# Mutations in a minibinder against a TfoX N-terminal domain-containing protein

The target was a TfoX N-terminal domain-containing protein from Bacteroidota, possibly a single domain of it.

Target sequence: MTLAETRFHEIAAQLPEAVKGKMFGALCLKAPNGKAALMVWHGFMIFKLDKPALNETLSLDGAQLFTPMEGRPMNGWVQLDASHADRWESLAGEAFAYVRTLEK

Starting minibinder, 68 residues: QENLSEEERLRIVSEAREFLIEMLDEGEEEVEKFVLSQSLDEESKKKFSKTFFRYMRILKRYLEEKNQ

This is the structural model for those sequences.
Amino acid sequence: MTLAETRFHEIAAQLPEAVKGKMFGALCLKAPNGKAALMVWHGFMIFKLDKPALNETLSLDGAQLFTPMEGRPMNGWVQLDASHADRWESLAGEAFAYVRTLEK
Amino acid sequence: QENLSEEERLRIVSEAREFLIEMLDEGEEEVEKFVLSQSLDEESKKKFSKTFFRYMRILKRYLEEKNQ
Repeated sequence: MTLAETRFHEIAAQLPEAVKGKMFGALCLKAPNGKAALMVWHGFMIFKLDKPALNETLSLDGAQLFTPMEGRPMNGWVQLDASHADRWESLAGEAFAYVRTLEK
Repeated sequence: QENLSEEERLRIVSEAREFLIEMLDEGEEEVEKFVLSQSLDEESKKKFSKTFFRYMRILKRYLEEKNQ
């Protein structure tokens, strides 16, 4: 089990009403409204953030928009590798709070 | 993975559909049009992450079967 997978389960246990699931075969954490807040992807964490938080997080060394299809980044989703693992818990909380406000 | 049960196949279809609705910020009909428009041949494989390509092909196949 990777560090990201281990931390995913710890984070999920700490967030009220969080729902574990899978998206594209990757572990993901969903809010009760069904919106995904974070995923574990090949050893990094990927977070759905509002514009201010997204821009701040993108300033971190090695951070980048999640781009599962070349030339088409997913707006609002930022990936961070394990060098930033100290930020994963707080970002998960921010992402979870953000997506709960979104309508399905 | 290549020998998927029907249950596993349908789970993958559901996950891929949900992901693409979020990614494209579109309704289900628009997502289906997008998927059906993708060639997804071996030459196009390098334009996608491996997991994304695999799930896209499974979803596209499902949609083609549904439309018959």

The target site combined nonpolar strand residues (M23, M39, W41, W77) with nonpolar loop residues (F24, F66, P68, M69, M74), alongside H42 and several lysines. All structures and binding outcomes described here were computed, and none was measured. Each step mutated the incumbent, meaning the best design up to that point.

## Step 1: S49D

Applying S49D to the binder raised predicted binding. In the loop before helix 4, serine had simply rested against target W41. Aspartate kept that contact, hydrogen-bonded to target W41 and H42, and met target P68 through packing and a backbone-to-backbone hydrogen bond. The carboxylate probably anchored the loop by accepting hydrogen bonds from the ring NH groups. S49D was carried forward.

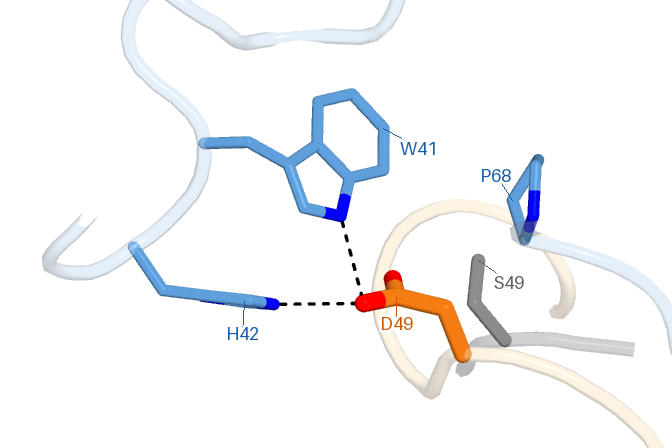
S49D beside target W41, H42 and P68, with the old side chain gray, the new one orange and target residues blue. Dashes in these pictures mark polar contacts in a single prediction; the discussion ignores those that don't recur across predictions.

## Step 2: E18L

The E18L variant was expected to bind about as tightly as the incumbent. On helix 1, glutamate had touched target M23 and formed a salt bridge with target K30, whereas leucine only grazed that methionine. Binder E22 also traded its salt bridge to target K35 for contact with target A36. These ion pairs apparently gave little net benefit, and the incumbent stayed.

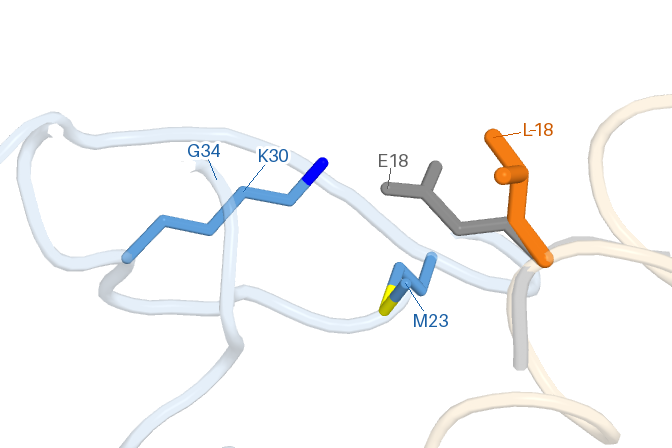
E18L beside target M23, K30 and G34.

## Step 3: E18D and F52Y

The computed verdict on E18D with F52Y was destabilizing for binding. The shorter aspartate lost the bridge to target K30 and hardly reached target M23. On helix 4, tyrosine retained phenylalanine's contacts with target F24, P68 and M74. A hydroxyl may have been unwelcome among these nonpolar groups, but neither mutation was isolated, and neither was kept.

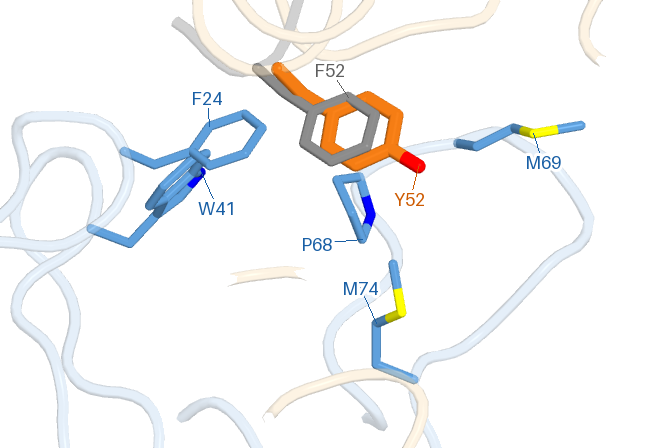
F52Y among target F24, W41, P68, M69 and M74.

## Step 4: F19D

Carrying F19D, the modelled complex appeared far less stable than the incumbent's. This helix 1 phenylalanine had lain against target M23, F24, M39, W41 and F66. The aspartate variant could not be placed reliably, so its contacts were unknown. Burying a charge in so hydrophobic a patch was probably costly, and the mutation was dropped.

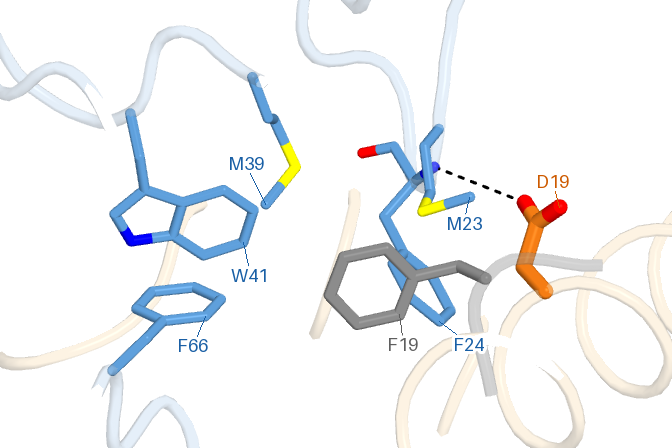
F19D with target M23, F24, M39, W41 and F66.

## Step 5: E18T

Against the incumbent, E18T roughly tied on predicted affinity. Threonine stayed in contact with target M23 but could not form the salt bridge to target K30. As with leucine, this suggested that the bridge was dispensable. The binder retained E18.

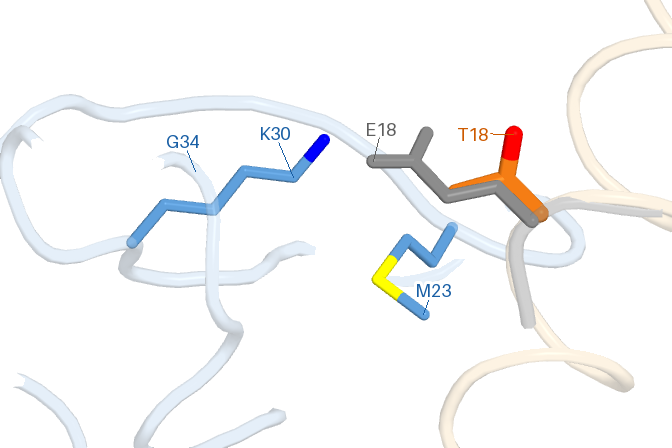
E18T near target M23, K30 and G34.

## Step 6: F19I and F34D

When F19I and F34D were applied, predicted binding went down. Isoleucine reached target M23 and F24 but no longer M39, W41 or F66. On helix 2, aspartate gained a salt bridge with target R72 while giving up target M69. Reduced nonpolar contact may have outweighed the new ion pair, although the two effects could not be separated. Both mutations were discarded.

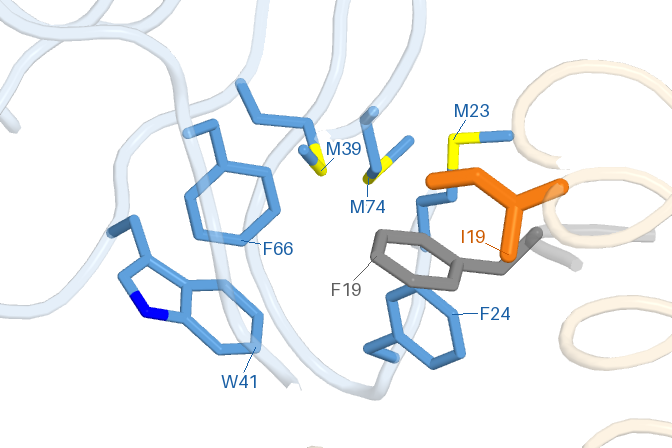
F19I with target M23, F24, M39, W41 and F66.

## Step 7: F19S

The F19S variant was expected to bind far more tightly than the incumbent. Serine also gave up target M39, W41 and F66 while keeping M23 and F24, but it added a hydrogen bond to the target F24 backbone. Binder E15 bonded to that backbone too, and binder M23 gained contact with target M23 and F24.

A small, neutral hydroxyl probably let helix 1 settle against this target loop. Phenylalanine and isoleucine cannot offer a side-chain hydrogen bond, and aspartate brings a charge. F19S joined the incumbent.

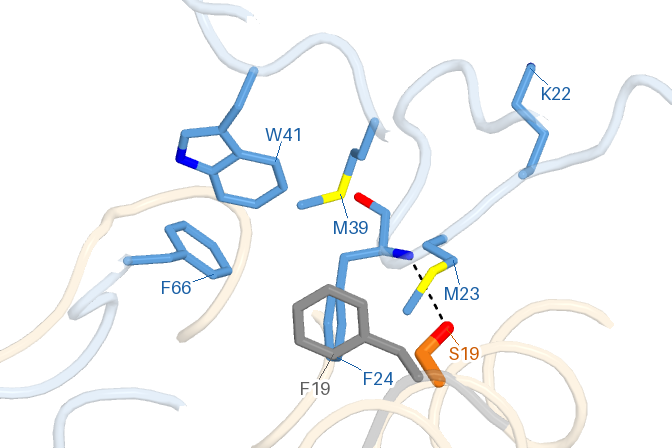
F19S with target K22, M23, F24, M39, W41 and F66.

## Step 8: F52M

F52M was predicted to destabilize binding. Phenylalanine had contacted target F24, W41, P68, M69 and M74, and methionine lost W41 and M74 from that set. Binder Y55 also lost its hydrogen bond to the target G25 backbone. A flexible chain seemingly filled this space less well than a broad ring, and F52 remained.

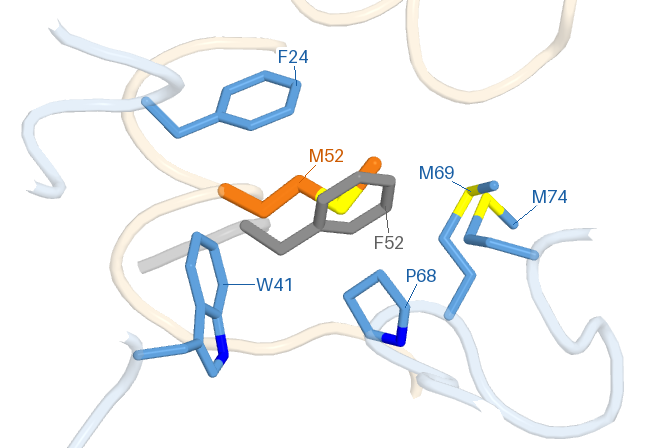
F52M among target F24, W41, P68, M69 and M74.

## Step 9: S19F and Y55R

With S19F and Y55R, the modelled complex looked much less stable. Phenylalanine regained target M39 and F66, but the hydrogen bonds from binder S19 and E15 to the target F24 backbone disappeared. On helix 4, arginine still touched target F24 but lacked tyrosine's packing and hydrogen bond with target G25. Either mutation could have loosened the hold on this loop, and neither was retained.

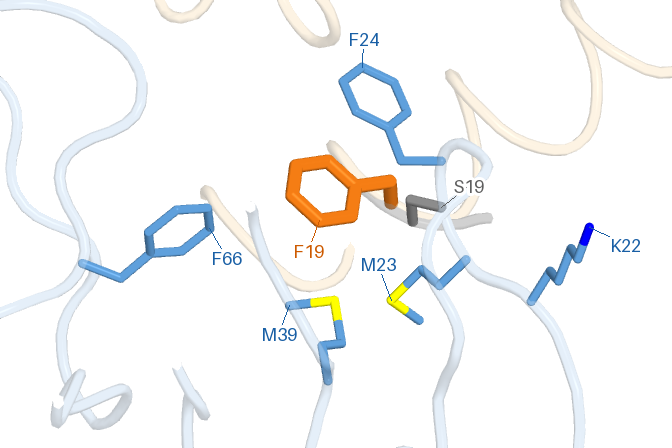
S19F beside target K22, M23, F24, M39 and F66.

## Step 10: L20F, M23L and T51S

The variant combining L20F, M23L and T51S beat the incumbent on predicted affinity. On helix 1, phenylalanine at position 20 met target F24, as leucine had. Leucine at position 23 held target F24, F66, M74 and W77 but released target M23 and M39. On helix 4, threonine had leaned on target W41, which serine only brushed.

Aromatic packing or leucine's lower flexibility may have helped, but this step alone could not assign credit. All three were carried forward.

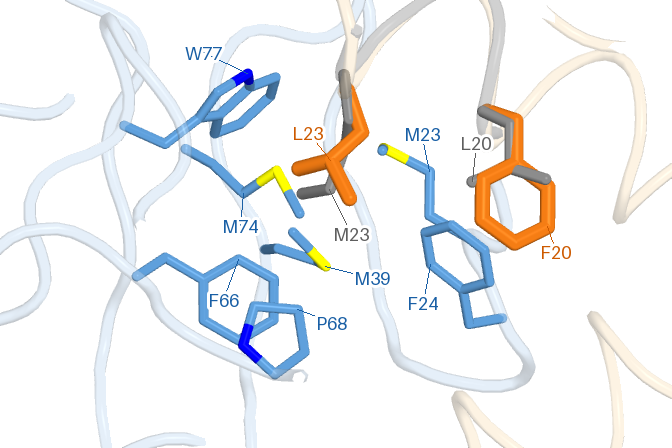
Binder M23L and L20F with target M23, F24, M39, F66, M74 and W77.

## Step 11: S19F, F48Y and S51P

Introducing S19F, F48Y and S51P sharply lowered predicted binding. Phenylalanine lay against target M23, M39 and W41, without serine's contact and hydrogen bond to target F24. Tyrosine at loop position 48 kept target M69, while proline touched target H42 and may have strained helix 4. Binder E15 lost its contacts with target K22 and G25, and binder F20 left target F24, suggesting a displaced helix 1. The variant was set aside.

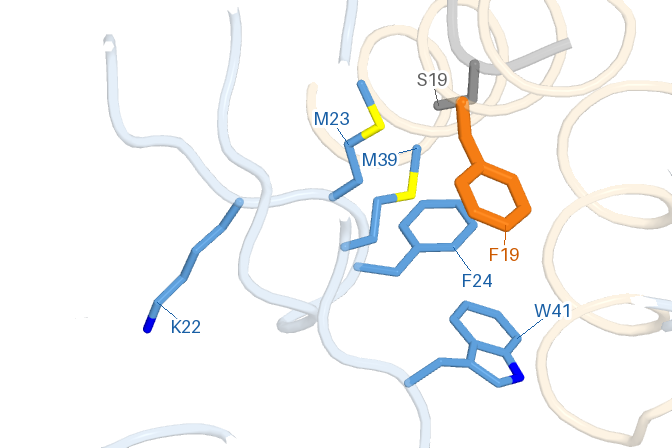
S19F near target K22, M23, F24, M39 and W41.

## Step 12: S19F

S19F alone was expected to make binding far weaker than the incumbent's. The ring added contact with target M39 and W41, yet binder positions 15 and 19 lost their hydrogen bonds to the target F24 backbone, and binder L23 parted from that residue. Extra hydrophobic contact apparently could not replace the close polar fit. This mutation could by itself have explained the losses in steps 9 and 11. S19 stayed.

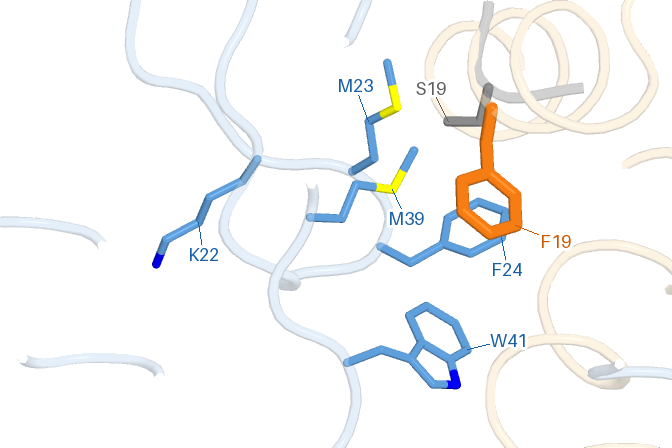
S19F with target K22, M23, F24, M39 and W41.

## Step 13: E22I and L23N

Together, E22I and L23N were computed to be strongly destabilizing for binding. Glutamate on helix 1 had formed a salt bridge with target K35 and a hydrogen bond to the target A36 backbone, whereas isoleucine touched only target M23. Asparagine kept target F24 and M74 but lost F66 and W77. Each mutation plausibly mismatched the polarity of its surroundings, though their shares were unresolved. Neither was kept.

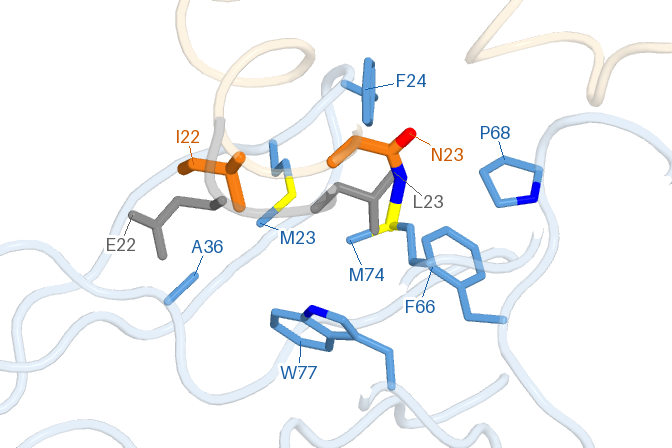
L23N and E22I with target M23, F24, A36, F66, M74 and W77.

## Step 14: L23K and F52I

Bearing L23K and F52I, the predicted complex appeared far less stable. The original residues had both touched target F24 and between them covered much of the nonpolar site. No dependable binding geometry emerged for the variant. A buried lysine charge and a missing aromatic ring were both plausible causes, and the incumbent stood.

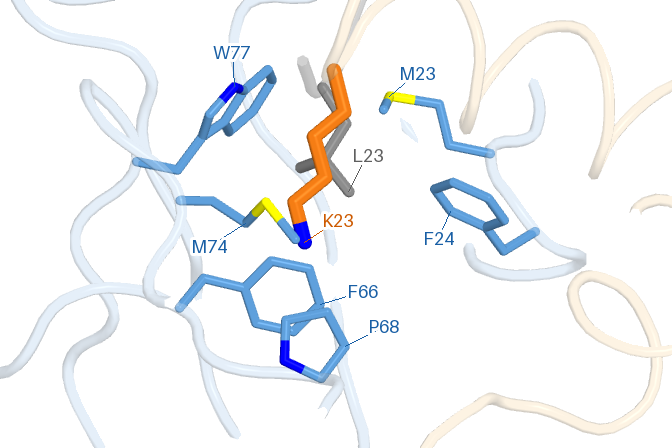
L23K, with the variant laid onto the earlier design's pose, near target F24, F66, M74 and W77.

## Step 15: F20Y

Against the incumbent, F20Y lost heavily on predicted affinity. Both rings contacted target F24, so the contacts did not explain the result. The added hydroxyl may have been crowded or buried without a partner. The binder kept F20.

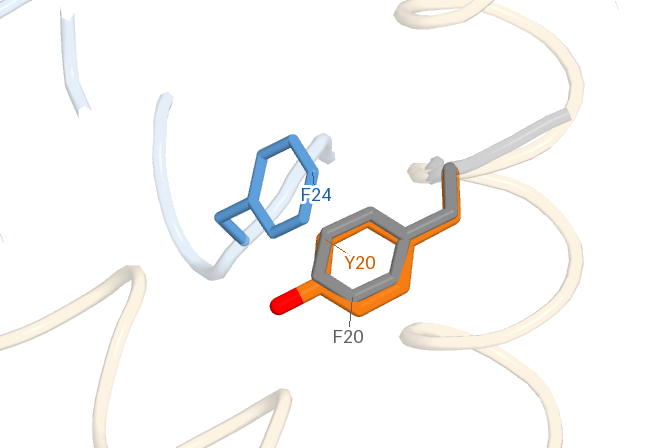
F20Y beside target F24.

## Step 16: L23M

With L23M applied to the binder, predicted binding fell. Methionine kept leucine's partners and added target M23 and M39, while binder F52 exchanged target M69 for M74. The branched, less flexible leucine probably fitted at a lower entropic cost. This reversal suggested that M23L had contributed in step 10, and L23 was retained.

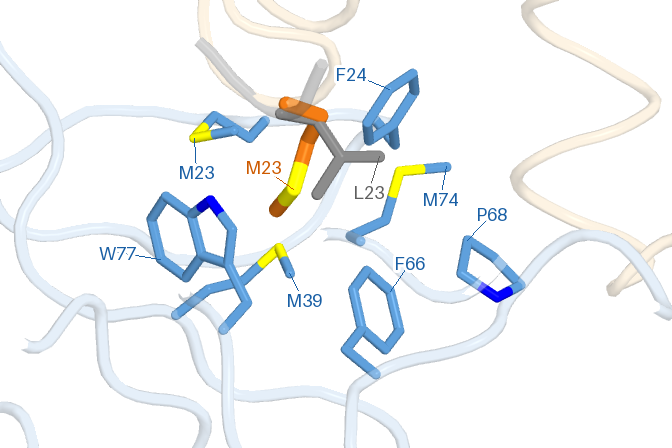
Binder L23M among target M23, F24, M39, F66, M74 and W77.

## Step 17: S19F and F48Y

The variant with S19F and F48Y was expected to bind far more weakly than the incumbent. Binder position 19 again traded target F24 and its backbone hydrogen bond for target M39 and W41, and binder E15 lost its bond to target G25. Tyrosine preserved the contact with target M69. Because S19F alone had caused a large loss, the effect of F48Y remained unknown. Both were dropped.

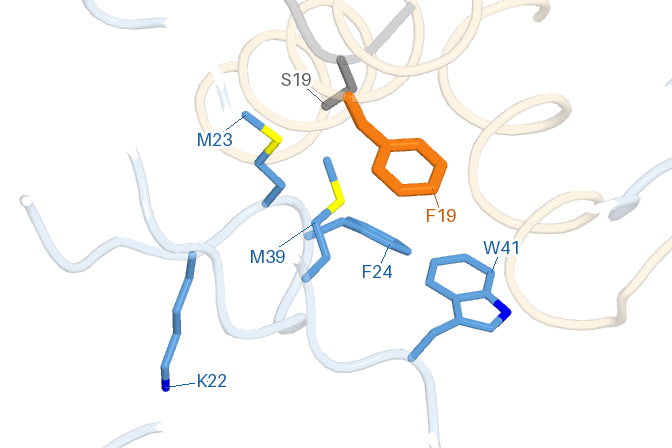
S19F alongside target K22, M23, F24, M39 and W41.

## Step 18: F48M and L59Y

The predicted effect of F48M with L59Y was stabilizing for binding. In the binder loop, methionine lay against target M69 as phenylalanine had. Position 59 on helix 4 made no persistent target contact before or after. The contacts did not account for the gain, and neither mutation was tested alone. Both were carried forward.

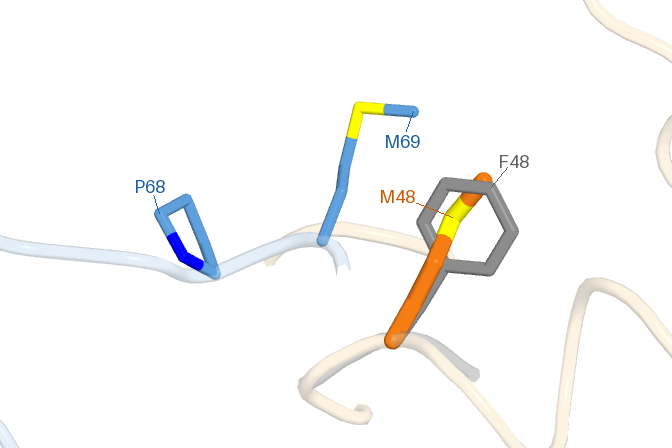
F48M beside target P68 and M69.

## The resulting design

The best design carried F19S, L20F, M23L, F48M, S49D, T51S and L59Y. It was predicted to bind far better than the starting design, and its interface was modelled with confidence.

Final sequence: QENLSEEERLRIVSEARESFIELLDEGEEEVEKFVLSQSLDEESKKKMDKSFFRYMRIYKRYLEEKNQ

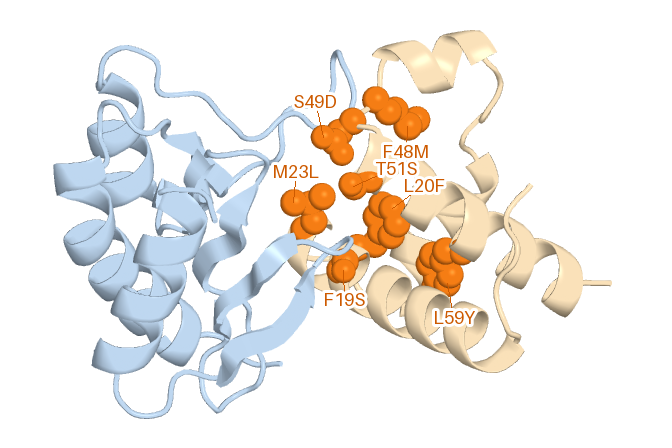
The whole final complex, with the target pale blue, the binder pale orange and side chains that differ from the start as orange spheres.

## What the predictions favored

The predictions favored a binder that surrounded target F24 with nonpolar side chains while hydrogen-bonding to the backbone of target F24 and G25. Small, neutral serine at binder position 19 was the clearest preference, with binder E15 and Y55 supplying further bonds to that backbone. Among the residues tried, phenylalanine at binder positions 20 and 52 and leucine at 23 best served the packing.

Around this core, the predictions favored aspartate at binder position 49, facing target W41 and H42. Binder E22 paired with target lysines and binder M48 met target M69, although neither was tested in isolation. Binder position 18 tolerated leucine and threonine.

The changes to avoid were a bulky or acidic residue at binder position 19, tyrosine at 20, and methionine at 23 or 52. Polar or charged residues at 23, and tyrosine or isoleucine at 52, also fared poorly, though only ever in combination with other mutations. At positions 19 and 23, the side chain that touched more of the target gave weaker predicted binding, so fit appeared to matter more than reach.